Scientist: How does a binder grip a helical surface that mixes greasy methionines with acidic side chains and small polar groups? That is the problem posed by the acyl carrier protein of Rhodothalassium salexigens, and the binder here is a nanobody.

The target sequence is MTDLTDLLGDILRLPASQISDATTMADTDSWDSLAHMDLMGALEETYEITLSADDMVEMTSVAAIRSVLAQHGVAGS

The starting nanobody is EVQLVESGGGLVQAGESLRLSCAASGSISSLYISGWYRQPPGKQREGVAAILGDDKTGYAESVKGRFAISKANAKNTVYLQMNSLRPEDTAVYYCKVLNDSGAYWGQGTQVTVSS

Backbone model:
């Protein structure tokens, strides 16, 4: 199972040590619109879920991503 | 159900421009996240440009300043303006849309840039 932090690190090209629940799109230069699209697609593929438009707009921090994934029944059950 | 149809590809000379279009057929209430990917010959598919619902954009470093992504929500269409084309831009270009129903890919359109 791919850890969320590892997935984020791959897509954002950041060391896992620089990624925490407080990490946000606004504070992260490598997390632009293209990276966001890559991330949303990777999450849907990795966890076999479908994200809503509201989900994708809200998922601009690691904490928000974890919350949305939990709502879809993913990890941290 | 959504189908994406790309158009505008072709053979051009280096330094010329092309405009790709990606028209969504069927009912799309909005284009939440849409963008373009490309697969150069013998290489992995790579991201080119994306546009979010709030019109924020992002580009691969190799195309910044040369390519521009845009959309016309009233037409359910996403565009990629490609200026100052180079032979290394040669690839099959794919449109991708993420919406409430999932991820959708177009069939791809060939862009070939000769020197």
């Amino acid at each position: 199972m791919t850890d969320l932090t590892d997935l984020l690190g791959d897509i954002l090209r950041l060391p896992a040590s620089q990624i925490s629940d407080a990490t946000t799109m606004a504070d992260t230069d490598s997390w632009d619109s293209l990276a966001h699209m890559d991330l949303m697609g990777a999450l849907e593929e990795t966890y076999e879920i479908t994200l809503s438009a509201d989900d994708m707009v809200e998922m601009t921090s690691v904490a928000a991503i974890r919350s949305v994934l939990a709502q879809h029944g993913v990890a941290g059950s | 159900e959504v189908q994406l149809v790309e158009s505008g590809g072709g053979l051009v000379q280096a330094g010329e421009s092309l405009r790709l279009s990606c028209a969504a057929s069927g009912s799309i209430s909005s284009l939440y996240i849409s963008g373009w990917y490309r697969q150069p010959p013998g290489k992995q598919r790579e991201g080119v440009a994306a546009i979010l619902g709030d019109d924020k954009t992002g580009y691969a470093e190799s195309v910044k300043g040369r390519f521009a992504i845009s959309k016309a929500n009233a037409k359910n269409t996403v565009y990629l303006q490609m200026n100052s084309l180079r032979p290394e831009d040669t690839a099959v270009y794919y449109c991708k849309v993420l919406n409430d129903s999932g991820a959708y890919w177009g069939q791809g359109t060939q862009v070939t840039v000769s020197s």

Colleague: All the structures and effects on binding I describe are computed predictions, with no laboratory measurement behind them. Numbering runs sequentially along each chain and follows no antibody scheme. Each variant is made from the best design so far, the template.

Scientist: Could A50T with Y59I weaken the interaction with the target?

Colleague: Yes, it is predicted to weaken it greatly. Binder Ala50 rests against target Leu34 and Met37, while Tyr59, also in CDR2, only grazes the target. The variant has no reliable bound arrangement. Branched threonine may crowd the alanine's space, though either replacement could be responsible.

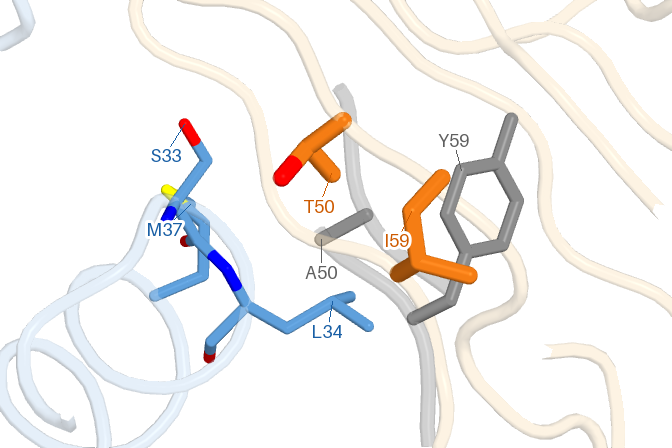
A50T and Y59I, with old side chains gray, new ones orange, and target Ser33, Leu34 and Met37 blue. Only one of the repeated predictions is pictured each time, with dashes for its possible hydrogen bonds; some don't hold up in repeat predictions, and the text doesn't count them.

Scientist: Tell me whether L31I with K56T raises, lowers or preserves binding.

Colleague: It raises predicted binding, and this becomes the template. Binder position 31 has no steady target contact either way. Thr56 keeps the lysine's backbone hydrogen bond to target Ser33 and adds one through its hydroxyl. Binder Tyr32 also gains contact with target Met56 and Val57, so the benefit may have several sources.

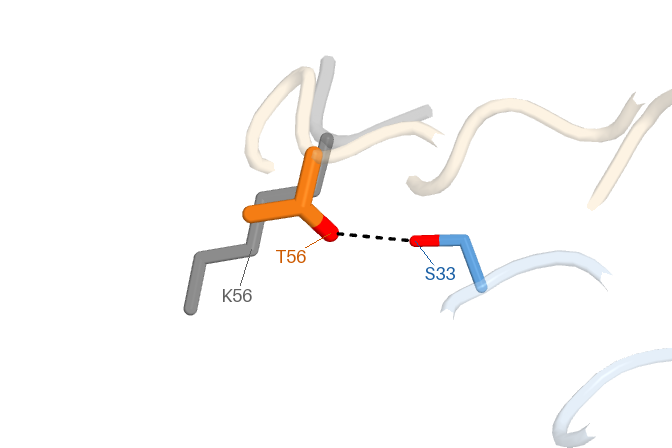
K56T beside target Ser33.

Scientist: Would Y32M with N99Y hurt how the binder sticks?

Colleague: Yes, it's predicted to hurt. In CDR1, Tyr32 covers target Ala53, Met56 and Val57, whereas methionine reaches only Ala53. Position 99 in CDR3 stays peripheral. Uncovering that nonpolar patch without compensation is a plausible cost.

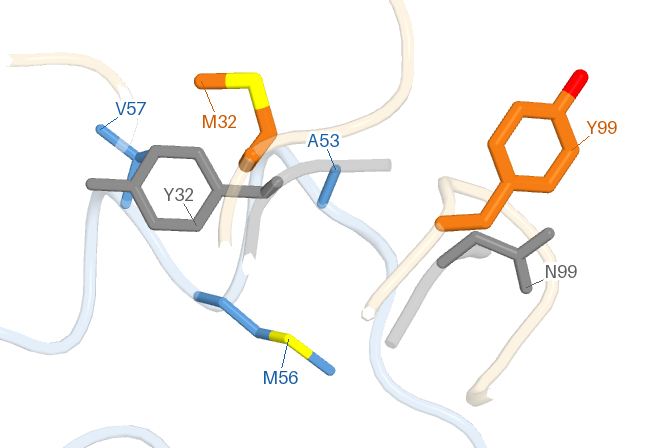
Y32M and N99Y with target Ala53, Met56 and Val57.

Scientist: Is the nanobody a worse binder than the template after Y32W and N99W?

Colleague: Yes, it is expected to bind worse. Binder Trp32 covers the same target residues as the tyrosine, and Trp99 skims target Leu51 and Met56 as the asparagine does. The contacts don't explain the loss.

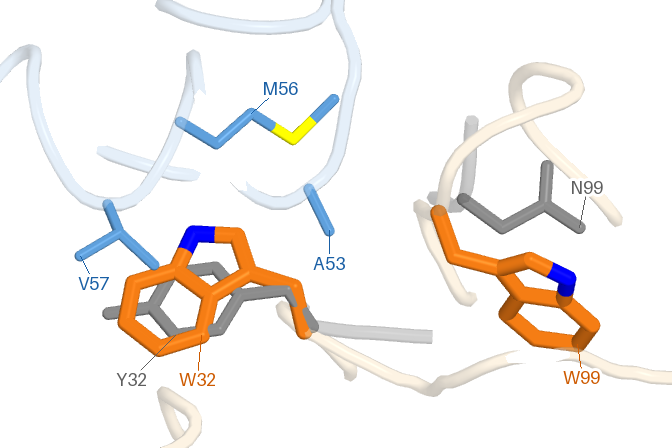
Y32W and N99W with target Ala53, Met56 and Val57.

Scientist: How does the variant with L52F and D100N compare with the template in affinity?

Colleague: Its predicted affinity falls short. In CDR2, Phe52 keeps the leucine's contacts with target Ser33 and His36 and adds Met25. In CDR3, Asn100 touches target Ala53 but loses the aspartate's hydrogen bond to that residue's backbone. A neutral amide is a weaker acceptor than a carboxylate, which may matter here.

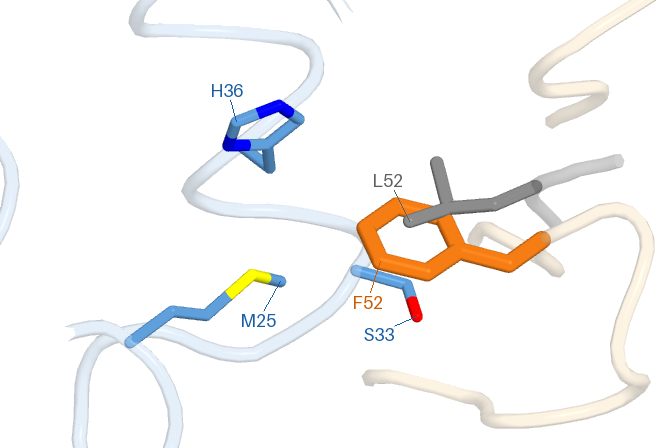
L52F with target Met25, Ser33 and His36.

Scientist: Does the variant with L98I and G102M bind less or more avidly than the template?

Colleague: Less avidly, by prediction. In CDR3, Leu98 lies against target Met40 and Met56, and isoleucine trades Met40 for Met37. Binder Met102 loses the glycine's faint contact with target Glu44 and Thr50. Binder Ile33 also leaves target Met40 and Met56, suggesting poorer coverage of the methionines.

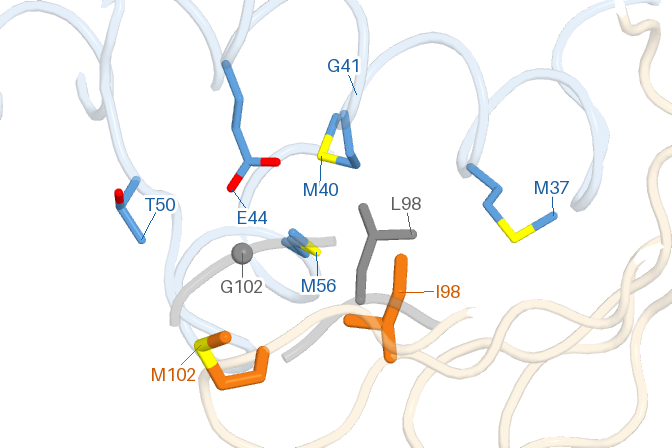
L98I and G102M with target Met37, Met40, Glu44, Thr50 and Met56.

Scientist: Could S30I with A50L weaken the interaction?

Colleague: Yes, a large loss is predicted, with no dependable placement on the target. Binder Ser30 only brushes target Ala53, but Ala50 nestles against target Ser33, Leu34 and Met37. Again, a larger residue at 50 may not fit.

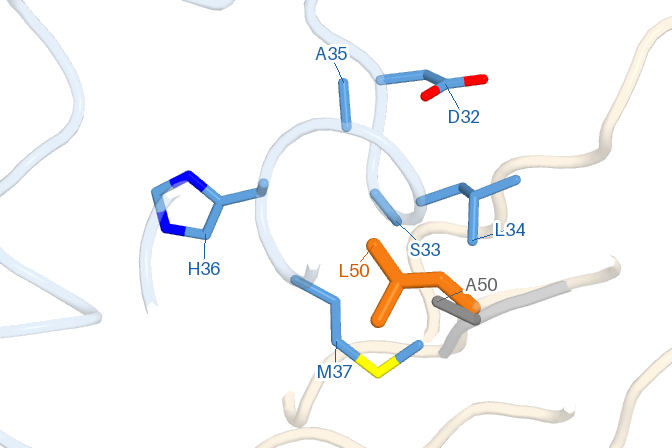
A50L laid onto the template's pose, with target residues Asp32 through Met37.

Scientist: Does G58T with D100A raise, lower or preserve binding?

Colleague: It lowers predicted binding sharply and leaves the docking uncertain. Binder Gly58 lies close to target Asp32, Ser33 and Leu34, where a side chain might collide. Binder Ala100 also lacks the carboxylate that bonds to target Ala53. The effects can't be separated.

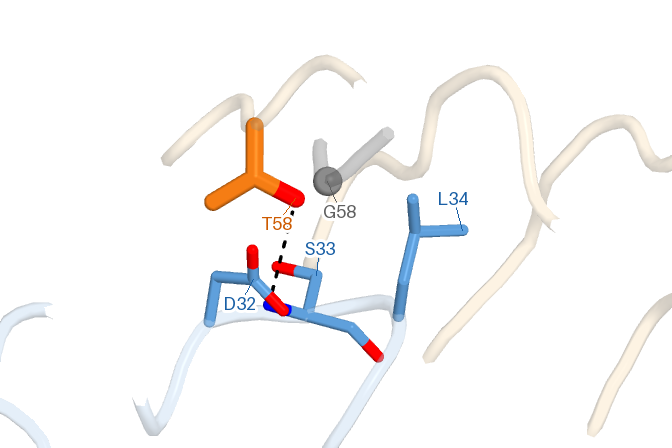
G58T with target Asp32, Ser33 and Leu34.

Scientist: Would Y32W with I33V hurt the binder's hold?

Colleague: Yes, it's expected to. Binder Ile33 spans target Met37, Met40 and Met56, while valine, a carbon shorter, reaches only Met37. Binder Trp32 also lacks the tyrosine's contact with target Met56. Reach at position 33 seems useful.

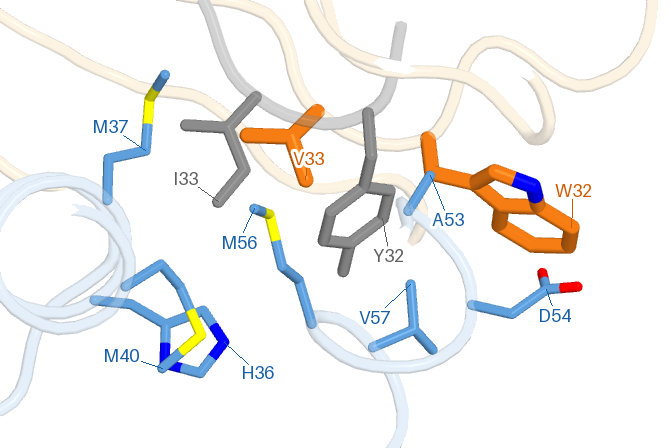
Y32W and I33V with target Met37, Met40, Ala53, Met56 and Val57.

Scientist: Is it a worse binder than the template after T56S and G102L?

Colleague: Yes, modelled binding is worse. Binder Ser56 retains the threonine's hydrogen bonds to target Ser33, and Leu102 finds no steady partner. Nearby CDR3 contacts change: Ser101 gains target Thr50 and Leu51, while Asp100 loses target Ser52. Replacing the glycine may reshape that loop.

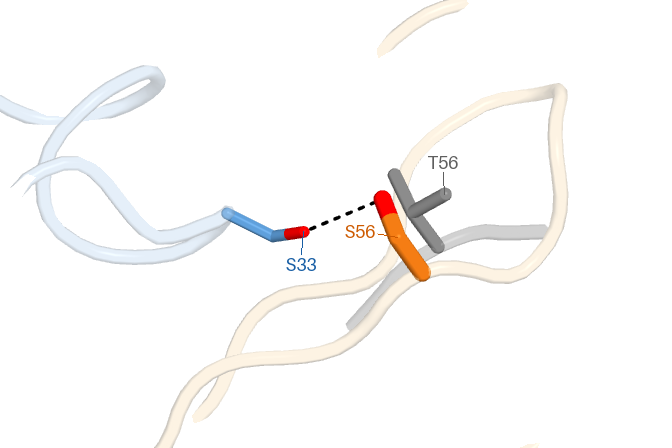
T56S beside target Ser33.

Scientist: I would like to know how Y32I with L98Q compares with the template in affinity.

Colleague: It is computed to fall short. Binder Ile32 keeps only target Ala53 from the tyrosine's patch. Binder Gln98 gains a hydrogen bond to target Glu44 but gives up Met40, which binder Ile33 also loses. The polar bond apparently doesn't repay the lost nonpolar contact.

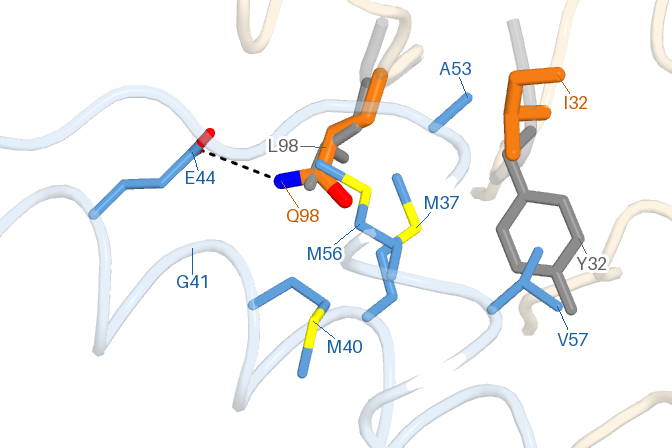
L98Q and Y32I with target Met40, Glu44, Ala53, Met56 and Val57.

Scientist: With T56G and Y59K, does it bind less or more avidly?

Colleague: Less avidly, the prediction says. Binder Gly56 keeps the backbone bond to target Ser33 but has no hydroxyl to offer, and Lys59 stays as marginal as the tyrosine. Binder Ile33 also slips off target Met40 and Met56, so the cost may not be purely local.

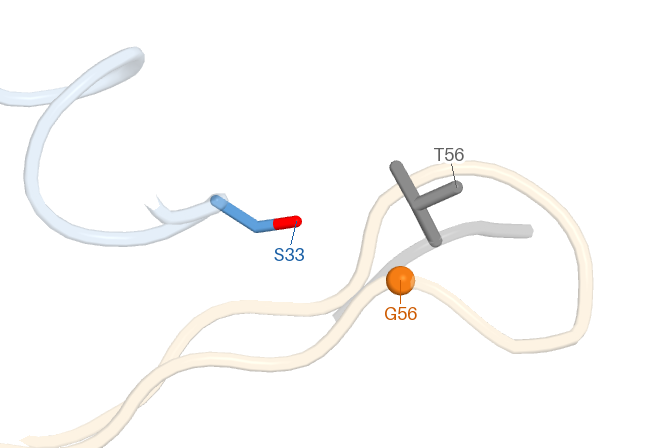
T56G beside target Ser33.

Scientist: Could Y32M with A50L weaken the interaction?

Colleague: Yes, it is predicted to weaken severely, leaving no trustworthy complex. The earlier variant containing Y32M still docks, whereas neither containing A50L does so reliably. That points toward crowding where binder Ala50 meets target Ser33, Leu34 and Met37.

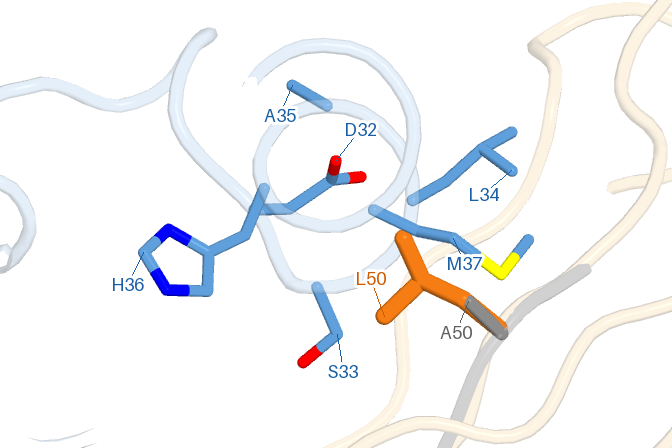
A50L superimposed on the template's pose, with target residues Asp32 through Met37.

Scientist: Tell me whether S30R with G102T raises, lowers or preserves binding.

Colleague: It lowers computed binding. Binder Arg30 forms a salt bridge with target Asp54, which serine doesn't offer. However, binder Thr102 loses the glycine's light contacts, and Ile33 loses target Met40 and Met56. A salt bridge at the rim competes with water and may repay little of that.

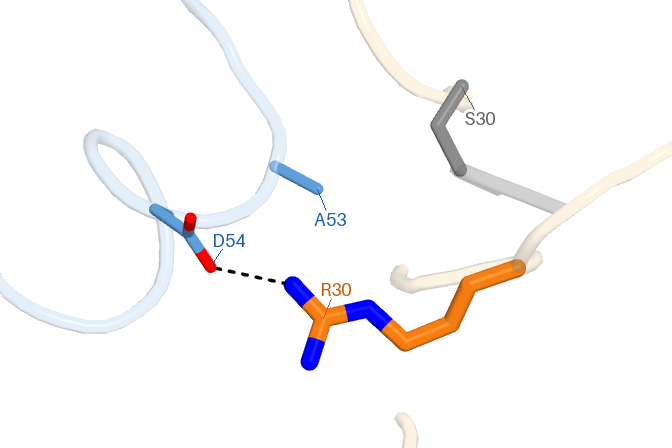
S30R with target Ala53 and Asp54.

Scientist: Would Y32G with I33L hurt how it sticks?

Colleague: No, it's predicted to help, and this becomes the template. Gly32 gives up most of the tyrosine's contact, but binder Leu33 holds target Met37, Met40 and Met56 and adds His36. Binder Leu52 leaves target Ser33 and takes over Met56 and Val57. Removing the ring may let the leucines settle onto the patch, though neither replacement is seen alone.

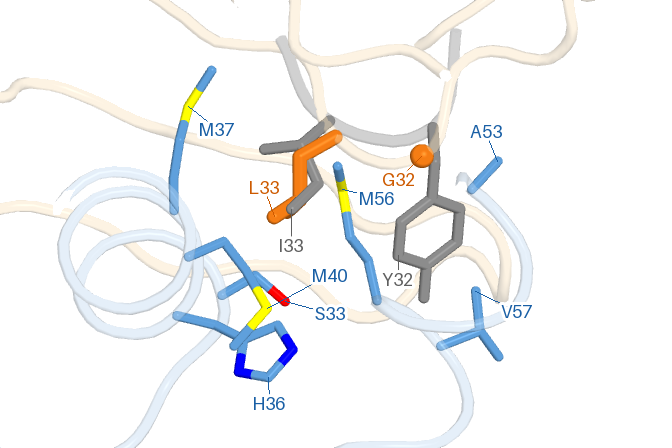
I33L and Y32G with target His36, Met37, Met40, Ala53, Met56 and Val57.

Scientist: Is it a worse binder than this template after G35L and G58Q?

Colleague: Yes, far worse in the prediction, with no credible docking. Binder Gly35 sits just off target Met37, and Gly58 just off target Asp32, Ser33 and Leu34. These glycines may be valuable for the room they leave.

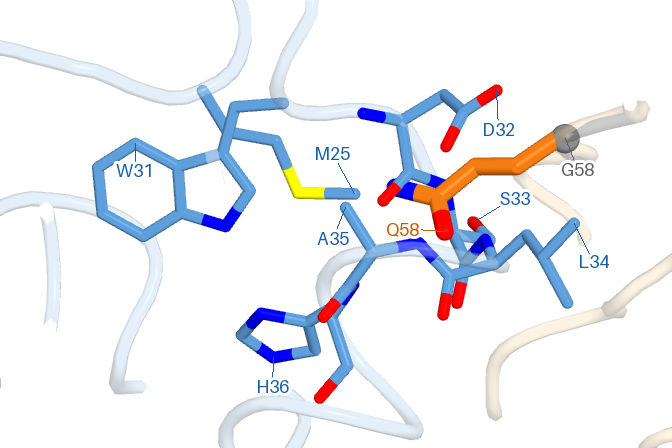
G58Q laid onto the template's pose, with target Met25 and Trp31 through His36.

Scientist: How does G53S with T56K compare with the template in affinity?

Colleague: It is predicted to outperform the template and takes its place. Binder Ser53 lightly touches target Ala53 as well as the Val57 that glycine grazes. Restoring Lys56 keeps the backbone bond to target Ser33 but removes the hydroxyl bond, and binder Thr57 loses its own backbone bond to that serine. These contacts don't explain the gain, but they suggest the hydroxyl at 56 is dispensable.

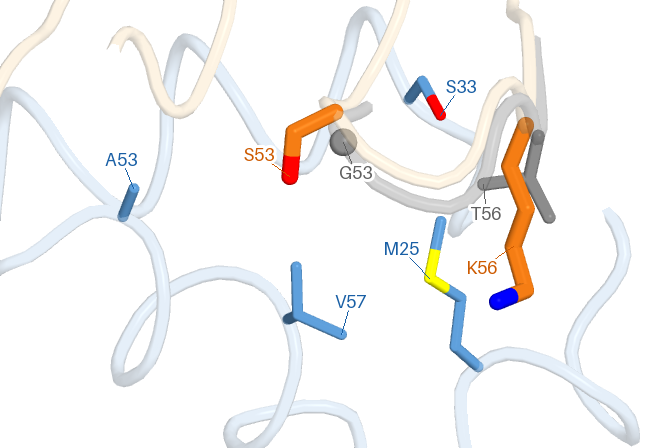
T56K and G53S with target Met25, Ser33, Ala53 and Val57.

Scientist: Does the variant with G35V and K56G bind less or more avidly?

Colleague: Far less avidly, as modelled. Binder Val35 presses on target Met37, which glycine only skims, and Gly56 keeps the backbone bond to target Ser33. The nanobody shifts: its Leu33 loses target His36 and Met40, and its framework Tyr37 loses a hydrogen bond to target Asp38. Added bulk at 35 may push the helix away.

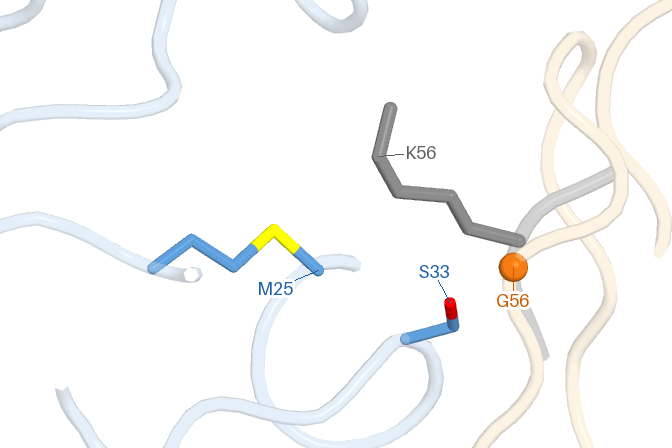
K56G with target Met25 and Ser33.

Scientist: Could T57L with N99T weaken the interaction?

Colleague: Unlikely; it is predicted to strengthen it, and both replacements are kept. Where binder Thr57 only brushes target Asp32 and Ser33, Leu57 makes a backbone-to-backbone hydrogen bond with Ser33. Binder Thr99 keeps the asparagine's glancing contacts. Better backbone alignment in CDR2 is a possible cause, but neither replacement is isolated.

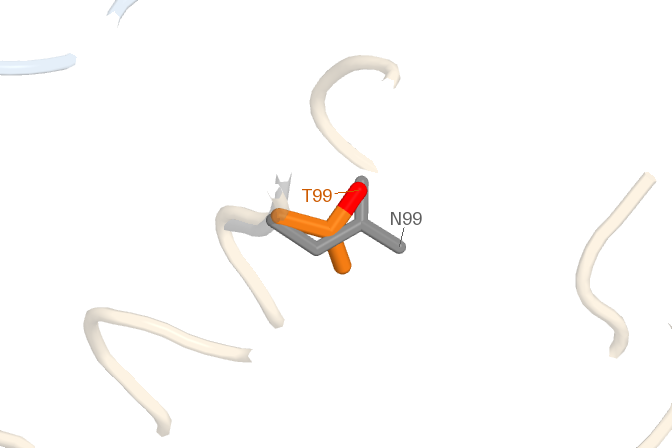
N99T, with no target residue close enough to be drawn.

Scientist: Which design is best overall?

Colleague: That one, which is predicted to bind far better than the starting nanobody. It carries L31I, Y32G, I33L, G53S, T57L and N99T, with position 56 back to lysine.

Its sequence is EVQLVESGGGLVQAGESLRLSCAASGSISSIGLSGWYRQPPGKQREGVAAILSDDKLGYAESVKGRFAISKANAKNTVYLQMNSLRPEDTAVYYCKVLTDSGAYWGQGTQVTVSS

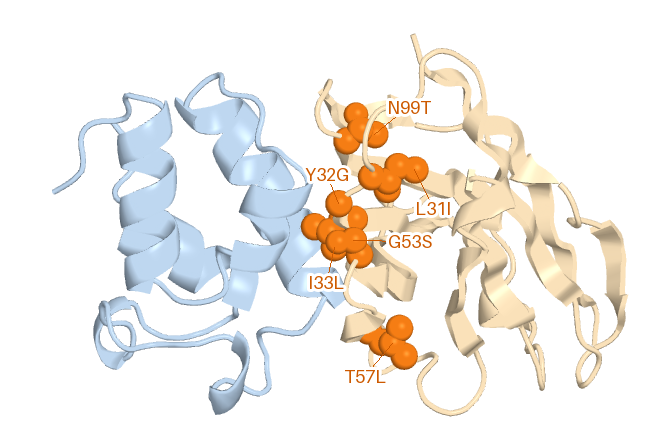
The whole final complex, with the target pale blue, the binder pale orange and side chains that differ from the start as orange spheres.

Scientist: What does this target want from a binder?

Colleague: The predictions favor aliphatic side chains with enough reach to cover its methionines. Binder Leu33 and Leu98 lie over target Met37, Met40 and Met56, binder Leu52 covers target His36, Met56 and Val57, and binder Lys96 leans on target Met37. Hydrogen bonds surround that core: binder Tyr37 to target Asp38, binder Asp100 to the backbone of target Ala53, and the binder backbone at 56, 57 and 59 to target Ser33 or Asp32.

Because the replacements come in pairs, rules for single positions are inferences. Still, the predictions favor keeping binder Gly35, Ala50 and Gly58 small, since every variant enlarging one fares far worse, and they more mildly favor keeping Gly102. They disfavor shortening position 33, removing the carboxylate at 100, or giving up methionine coverage for a polar contact at the rim.